# Side-chain requirements of a minibinder against a bacterial polyketide cyclase

A protein surface built largely from loops and strands poses a mixed chemical problem: a binder must cover its nonpolar atoms while compensating the polar groups that lose contact with water. This site on a bacterial polyketide cyclase combined aliphatic side chains with serine, threonine, glutamate and glycine.

Target sequence: MMTVLPSKTLSISIERRPEEVYAYVTNPVNFPEWVTSFVKSIRRSGEEWIVETTEAPITLKFVDNNDYGVADHWVTIATGQTILNPMRVVPNGSGCEVVFTAYRQSGVSEESFANDTAMIESDLRTLKRIMEK

Starting sequence of the 90-residue minibinder: MIVNVDMVADERFITARVYDEDGNFLKEITVPNKGGPESLMKALWMLFRYLRELLYSRGEDEAEVRIRYRDVDGEVYENSERLRIRRRGQ

Predicted complex (target, then binder):
């Protein structure tokens, strides 16, 4: 039996060149500036990035940089479990659209999932403000 | 220092048992399991809070934290995490 999780895809239009937004969001050093609902600080450890959060620490890794606007990144928690956050920066006129898909993992209540997506929307609004000045 | 952590989830609880390198039991942490990732993240938060206090009490600056976790479906995850703390008077 095939399993498909409930999902919500969030997006925001940014009046800035796609290449500039892509470079910004795929640089983990910038995470604390715009992912403010969750991230407290970030540091590099070898080839991985350690993110101090409002909860336990996590490890962050992006897909290799690419020309297709793919900004997918994996979050690994202390147990070794890994969660993929699909993310894209695509053209929209002379600016771009940033797209993020969240999945409601097994056992997550509708309320908790709604809170998670609301925080992501807030972070995307912060990203827009930063990128547009 | 090296710390081994056995974590097990069932439908009601997530339990972490902490052992030193020699196998001596140090601490048990239990949180309610409400499903989803929040309960596990809470257990991990409590675990690392305890581990930071342990490092301070022993005069240690860092630990290798080895975690084995069995989830409610019986799936097993294993990982090692390096924990470092900043200490006054260094």
């Amino acid at each position: 039996m095939m399993t498909v999780l409930p999902s919500k895809t969030l997006s925001i239009s940014i009046e800035r060149r796609p290449e500039e937004v892509y470079a910004y969001v795929t640089n983990p050093v910038n995470f604390p500036e715009w992912v403010t609902s969750f991230v407290k600080s970030i540091r590099r450890s070898g080839e991985e990035w350690i993110v101090e959060t409002t909860e336990a620490p996590i490890t962050l890794k992006f897909v290799d940089n690419n020309d297709y606007g793919v900004a997918d990144h994996w979050v690994t928690i202390a147990t070794g479990q890994t969660i993929l956050n699909p993310m894209r920066v695509v053209p929209n006129g002379s600016g771009c659209e940033v797209v993020f898909t969240a999945y409601r993992q097994s056992g997550v209540s509708e309320e908790s999932f709604a809170n998670d997506t609301a925080m992501i929307e807030s972070d995307l609004r912060t990203l827009k403000r930063i990128m547009e000045k | 220092m090296i710390v081994n952590v056995d974590m097990v989830a069932d439908e009601r609880f997530i339990t972490a048992r902490v052992y030193d390198e020699d196998g001596n039991f140090l601490k048990e942490i239990t949180v309610p399991n409400k499903g989803g990732p929040e309960s596990l993240m809470k257990a991990l938060w409590m675990l690392f809070r305890y581990l930071r206090e342990l490092l301070y009490s022993r005069g240690e600056d860092e630990a290798e934290v080895r975690i084995r976790y069995r989830d409610v479906d019986g799936e097993v995850y294993e990982n090692s995490e390096r924990l470092r703390i900043r200490r006054r008077g260094q």

All structures and outcomes were computed, and none was checked by experiment. Each step applied one or more mutations to the baseline, meaning the best design up to that point, and was judged against it.

## The binder loops near target residues 106–112

Following G35L, predicted binding was greatly enhanced, and the variant became the baseline. Binder Gly35, in the loop before helix 1, had only grazed target Gly107. Leucine rested against target Ser109, formed a main-chain hydrogen bond with it, and bonded through its backbone to target Ser112. Elsewhere, binder Met41 reached target Ile58, while binder Asp71 and Asp73 gained hydrogen bonds to target Ser106 and Gly107, respectively. Replacing flexible glycine probably steadied the loop while adding contact surface.

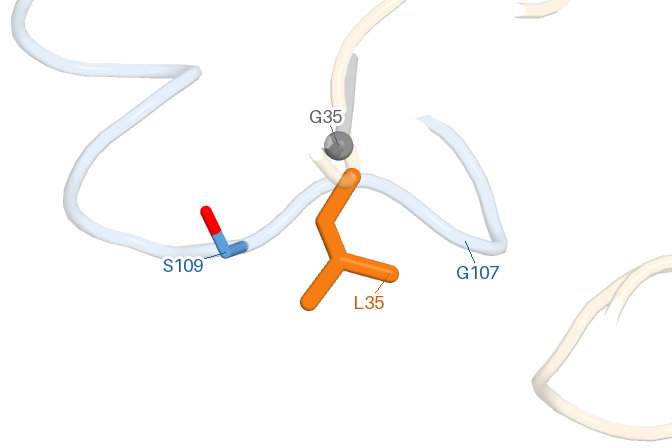
G35L near target Gly107 and Ser109, with the old binder overlaid on the new pose, the old side chain gray, the new one orange and target residues blue. Here and below, any dashes link polar atoms that lie close in one sampled model; the discussion ignores those that don't recur across predictions.

According to the prediction, the D71Y variant bound far worse than the baseline. Binder Asp71, on strand 4, had touched and hydrogen-bonded to target Ser106. The variant could not be placed reliably on the target, so crowding of this polar contact by the aromatic ring remained only a possible explanation.

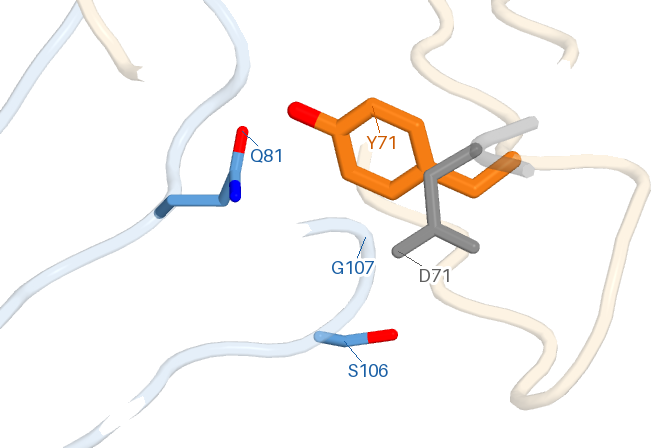
D71Y overlaid on the baseline pose, with target Gln81, Ser106 and Gly107.

After L35V, the computed affinity was much lower. Valine lay against target Gly107 and lost the leucine's contacts with target Ser109 and Ser112. The hydrogen bonds from binder Asp71 and Asp73 also disappeared. Hydrophobicity alone thus seemed insufficient, perhaps because a shorter, β-branched side chain could not support the same loop geometry.

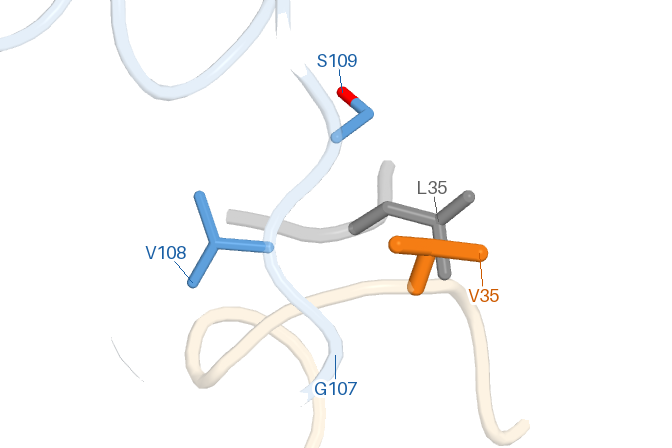
L35V beside target Gly107, Val108 and Ser109.

In the model, D73E left the binder about as sticky toward the target as before, and it was not retained. Binder Asp73, in the loop after strand 4, had hydrogen-bonded to the backbone of target Gly107. The longer glutamate kept that bond and also touched and bonded to target Ser106. The costs of desolvating and ordering it may have offset the added contact.

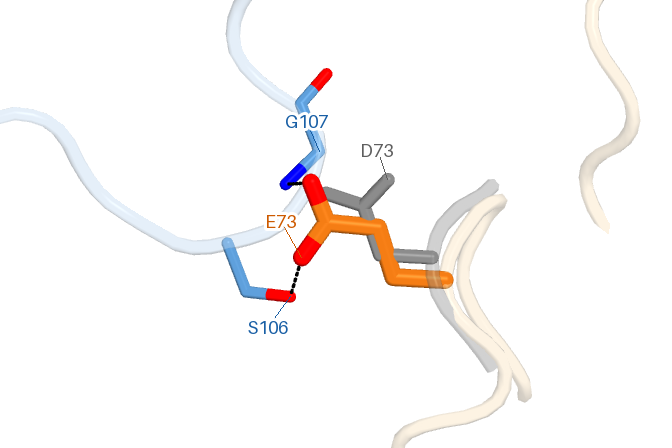
D73E beside target Ser106 and Gly107.

## The start of helix 1 and its surroundings

The complex bearing K34S+P37T was predicted to be far looser than that of the baseline. Binder loop residue Lys34 had brushed target Ser112, whereas serine found no lasting partner. At the start of helix 1, binder Pro37 had rested on target Asp116, but threonine merely skimmed target residues Gln105 to Val108. Binder Leu35 also lost its hold on target Ser109, suggesting that one or both flanking mutations disturbed the loop.

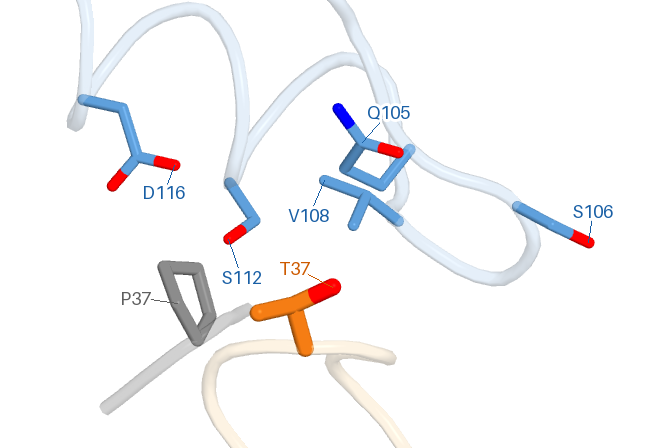
P37T among target Gln105, Ser106, Val108, Ser112 and Asp116.

Following L40F+Y77L, modelled binding was sharply reduced. Binder Leu40 in helix 1 had contacted target Thr79, and binder Tyr77 on strand 5 had lain against target Gln81. No dependable bound arrangement emerged. Enlarging one side chain while shrinking the other may have spoiled the fit, but their effects could not be separated.

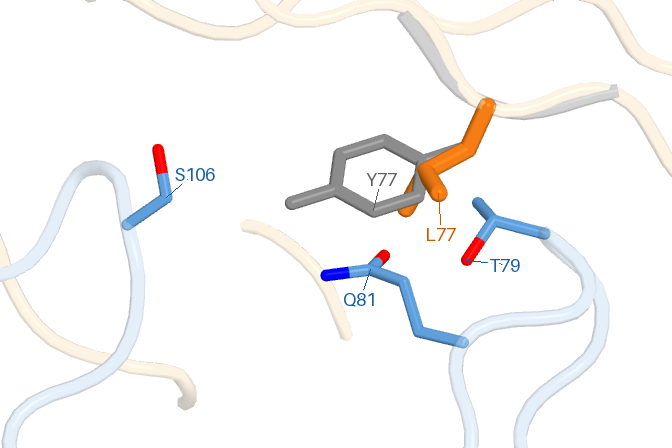
Y77L overlaid on the baseline pose, with target Thr79, Gln81 and Ser106.

The P37M+M46F variant was predicted to bind far better than the baseline, and both mutations were carried forward. Binder Met37 settled against target Val108, replacing the proline's contact with target Asp116, and binder Val72 gained contact with target Gly107. Binder position 46, also in helix 1, had no persistent target partner before or after. Flexible, nonpolar methionine plausibly suited the valine, although an indirect contribution from Phe46 could not be excluded.

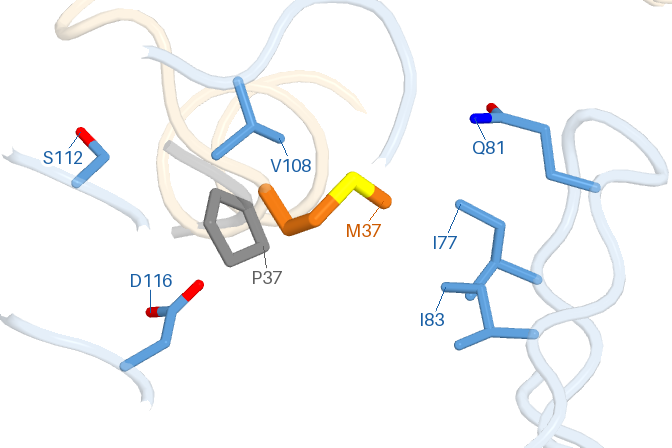
P37M among target Ile77, Gln81, Ile83, Val108, Ser112 and Asp116.

After L40F+D73A, the expected affinity was much lower. Binder Phe40 touched target Ile77 and Thr79 as leucine had, but binder Met41 lost target Ile77, and binder Leu44 lost target Ala78 and Thr79. Binder Ala73 gave up the hydrogen bond to target Gly107 and only brushed target Ser106. The ring may have propped the helix away from the surface. Both variants containing L40F fared poorly, though neither isolated it.

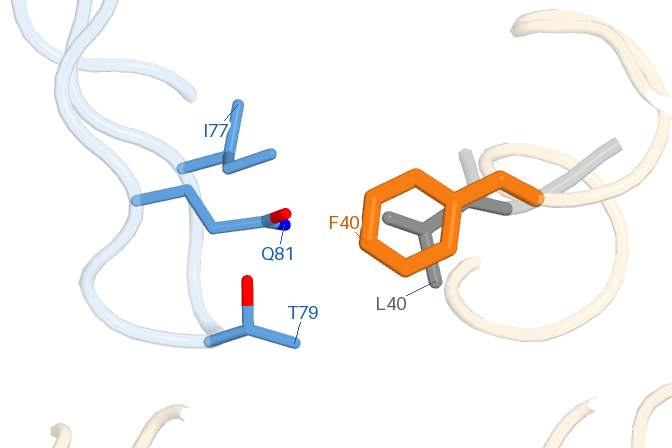
L40F beside target Ile77, Thr79 and Gln81.

In the calculation, L35K+R52V rendered the binder far less sticky toward the target. Binder Leu35 had engaged target Ser109 and Ser112, while binder Arg52, farther along helix 1, had formed a salt bridge with target Glu55 and a hydrogen bond to its backbone. Valine could supply neither through its side chain, but the variant's placement was too uncertain to show which mutation mattered.

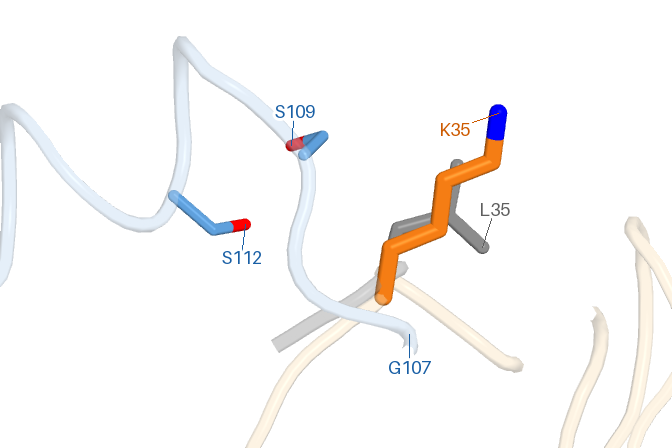
L35K overlaid on the baseline pose, with target Gly107, Ser109 and Ser112.

With E38A, the modelled complex was much looser than with the baseline. Binder Glu38 in helix 1 had sat near the like-charged target Asp116, so removing its charge might have seemed helpful. Yet alanine scarcely reached target Ser112, and binder Leu35 lost its packing against target Ser109 and its bond to Ser112. Binder Met37 moved from target Val108 to Ile83, and binder Met41 gained target Phe38. The glutamate may have helped to position the start of the helix.

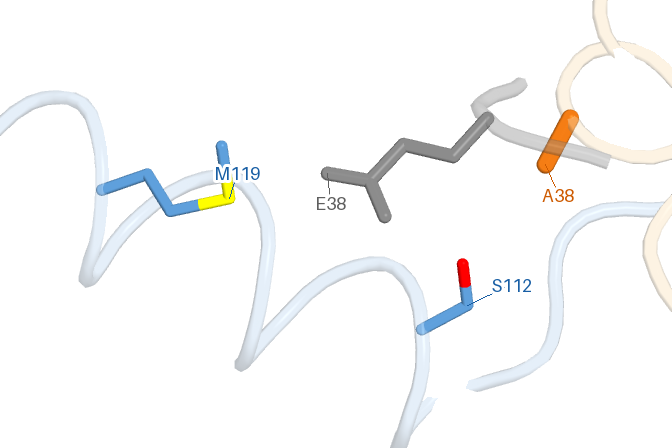
E38A near target Ser112 and Met119.

## The helix, sheet and loops across the binding face

Following N79I, predicted binding was strongly reduced. Binder Asn79 on strand 5 had hydrogen-bonded to the backbone of target Ala78 and lain against target Thr79 and Gly80. The variant yielded no trustworthy binding geometry. An isoleucine side chain cannot form hydrogen bonds, so it probably left the target backbone without a polar partner.

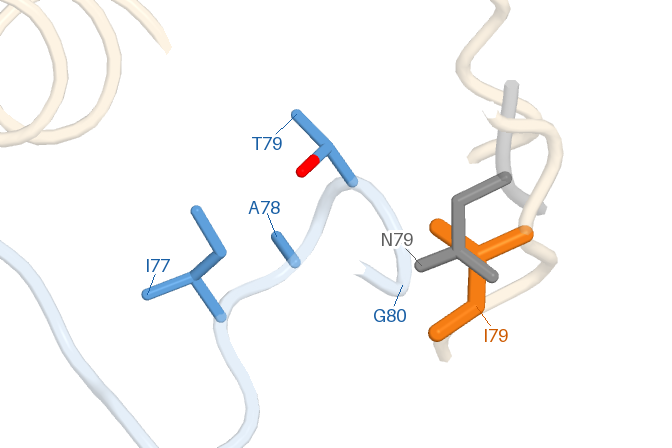
N79I beside target Ile77, Ala78, Thr79 and Gly80.

According to the prediction, the F48Y+R52W variant bound worse than the baseline. In helix 1, binder Phe48 had covered target Ala56, Pro57 and Ala78, of which tyrosine kept only Ala78. Binder Trp52 lost the arginine's bonds to target Glu55 and made no stable contact in their place. Either reduced nonpolar coverage or the missing charge could have been responsible.

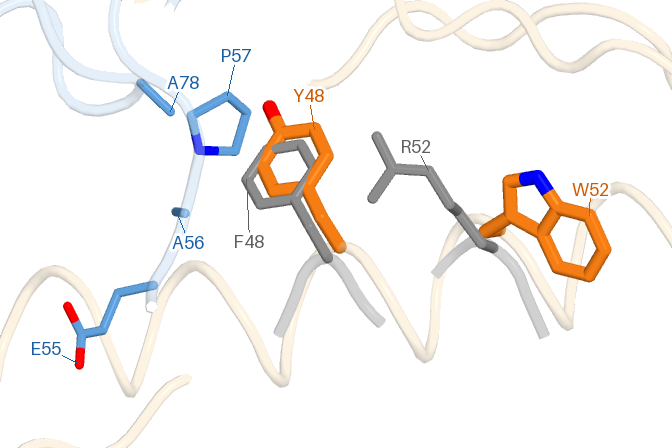
F48Y+R52W with target Glu55, Ala56, Pro57 and Ala78.

After K34Q+Y77S, the computed affinity was far lower. The backbone of binder Lys34 had bonded to target Ser112, and binder Tyr77 had covered target Thr79 and Gln81. The new contacts could not be assigned with confidence. As with Y77L, loss of the broad aromatic ring was a plausible cause, but again a second mutation accompanied it.

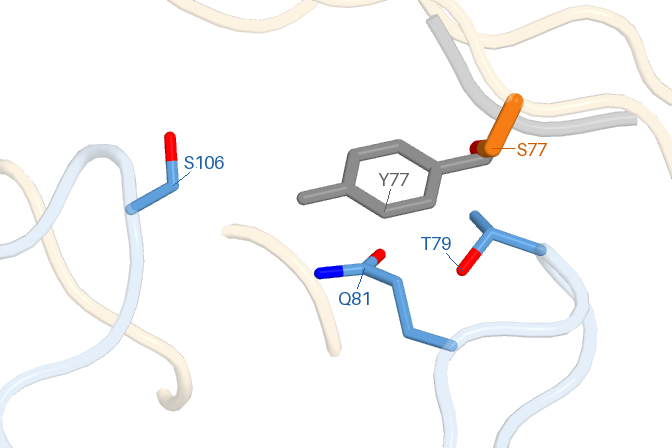
Y77S overlaid on the baseline pose, with target Thr79, Gln81 and Ser106.

W45R+D73E made the binder stickier toward the target in the model, and the pair entered the baseline. Binder Trp45 in helix 1 had leaned on target Thr54 and Glu55; arginine kept the Glu55 contact and added a salt bridge. Binder Glu73 engaged target Ser106 as well as Gly107. Binder Met41 and Lys42 also reached target Glu55, although binder Phe48 lost target Ala56 and Pro57, and binder Arg52 lost its bond to the Glu55 backbone. Since D73E alone had been neutral on an earlier baseline, the new charge pairing was the likelier contributor, but W45R was not examined alone.

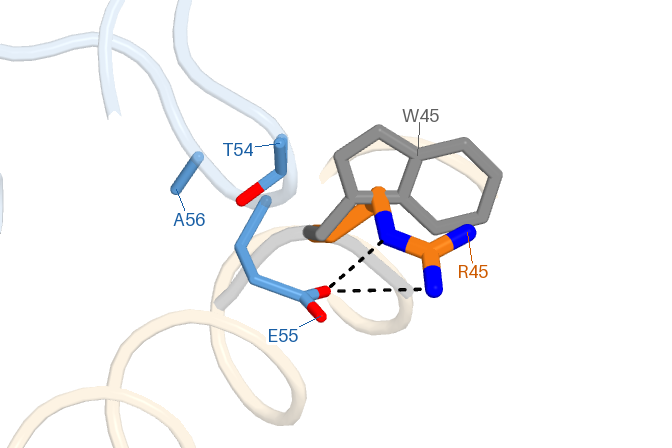
W45R beside target Thr54, Glu55 and Ala56.

The complex bearing L35T was expected to be far looser than that of the baseline. Threonine only grazed target Gly107, forfeiting the loop's bonds to target Ser109 and Ser112, and binder Met37 left target Val108. The resemblance to L35V suggested that short, β-branched side chains fitted poorly here regardless of polarity.

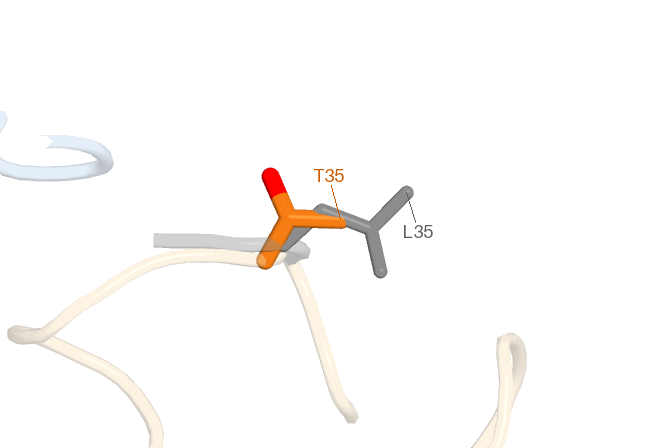
L35T, with the old binder overlaid on the new pose.

Following L44A, computed binding was reduced. Binder Leu44, midway along helix 1, had pressed against target Ala78 and Thr79, whereas alanine hardly reached target Ala56 and Ala78. Binder Phe48 also lost target Ala78, and binder Ile67 and Tyr77 lost target Thr79. Leucine probably filled the space where helix and sheet together met this target loop.

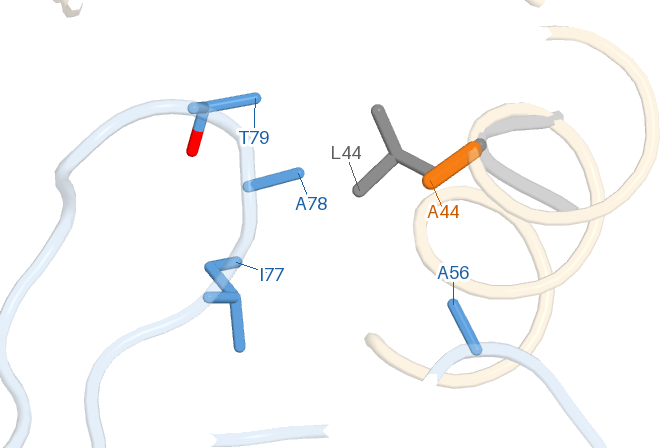
L44A among target Ala56, Ile77, Ala78 and Thr79.

The L35A+M41S variant was predicted to bind far worse than the baseline. Binder Ala35 exchanged the contacts with target Ser109 and Ser112 for a glancing one with Gly107. Binder Met41 in helix 1 had spanned target Phe38, Thr53, Glu55 and Ala56, while serine held none of them. The binder shifted, and its Met37 moved from target Val108 to Gln105 and Ser106. Either truncation may have removed an anchor.

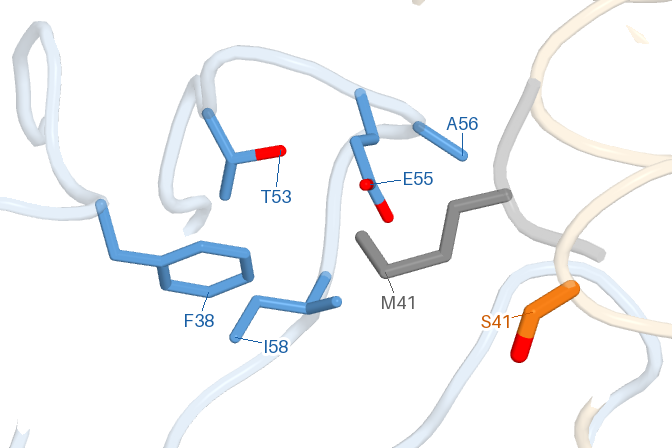
M41S with target Phe38, Thr53, Glu55, Ala56 and Ile58.

After M41H, the predicted affinity was lower. Histidine lost the methionine's contacts and only skimmed target Ile58 and Ile77. The salt bridge to target Glu55 passed from binder Arg45 to Arg49, and binder Phe48 regained target Ala56 and Pro57, but these adjustments did not compensate. A rigid, polar ring presumably followed this surface less well than a flexible thioether.

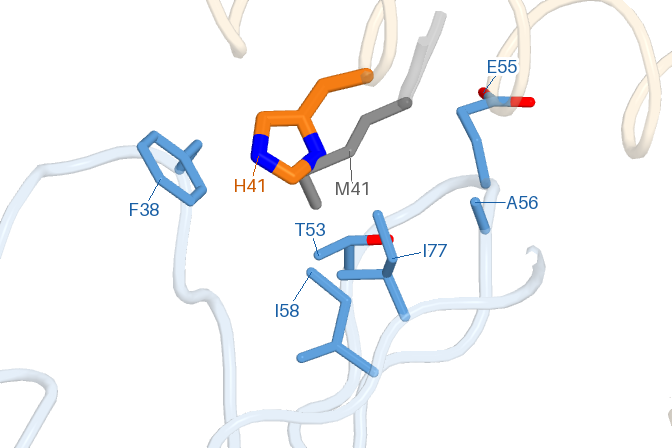
M41H with target Phe38, Thr53, Glu55, Ala56, Ile58 and Ile77.

## The interface as a whole

The best design carried G35L+P37M+W45R+M46F+D73E. It was predicted to bind far better than the starting design, and its interface was modelled with confidence.

Final sequence: MIVNVDMVADERFITARVYDEDGNFLKEITVPNKLGMESLMKALRFLFRYLRELLYSRGEDEAEVRIRYRDVEGEVYENSERLRIRRRGQ

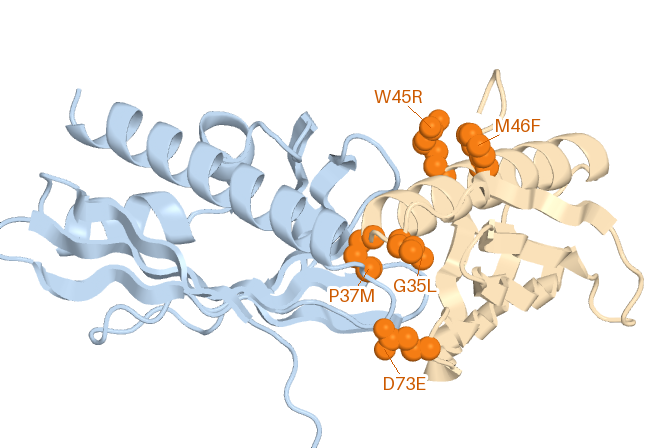
The final complex, with the target pale blue, the binder pale orange and side chains that differ from the start as orange spheres.

The predictions favored leucine at binder position 35, with the loop backbone bonded to target Ser109 and Ser112. Along helix 1, they favored sizeable nonpolar side chains: binder Met37 against target Val108, binder Met41 against target Phe38 and Ala56, and binder Leu40, Leu44 and Phe48 over target Ile77 to Thr79. The preferred polar partners were binder Arg45 for target Glu55, binder Asp71 and an acidic residue 73 for target Ser106 and Gly107, and binder Asn79 for the backbone of target Ala78. Binder Tyr77 covered target Thr79 and Gln81. Single mutations supported the choices at binder positions 35, 38, 41, 44, 71 and 79, whereas the others rested mainly on paired changes.

In the binder, the predictions disfavored glycine or short β-branched residues at 35, histidine at 41, truncation at 44, a bulky ring at 71 and a nonpolar replacement at 79. They also favored keeping binder Glu38, despite its apparent charge conflict with target Asp116.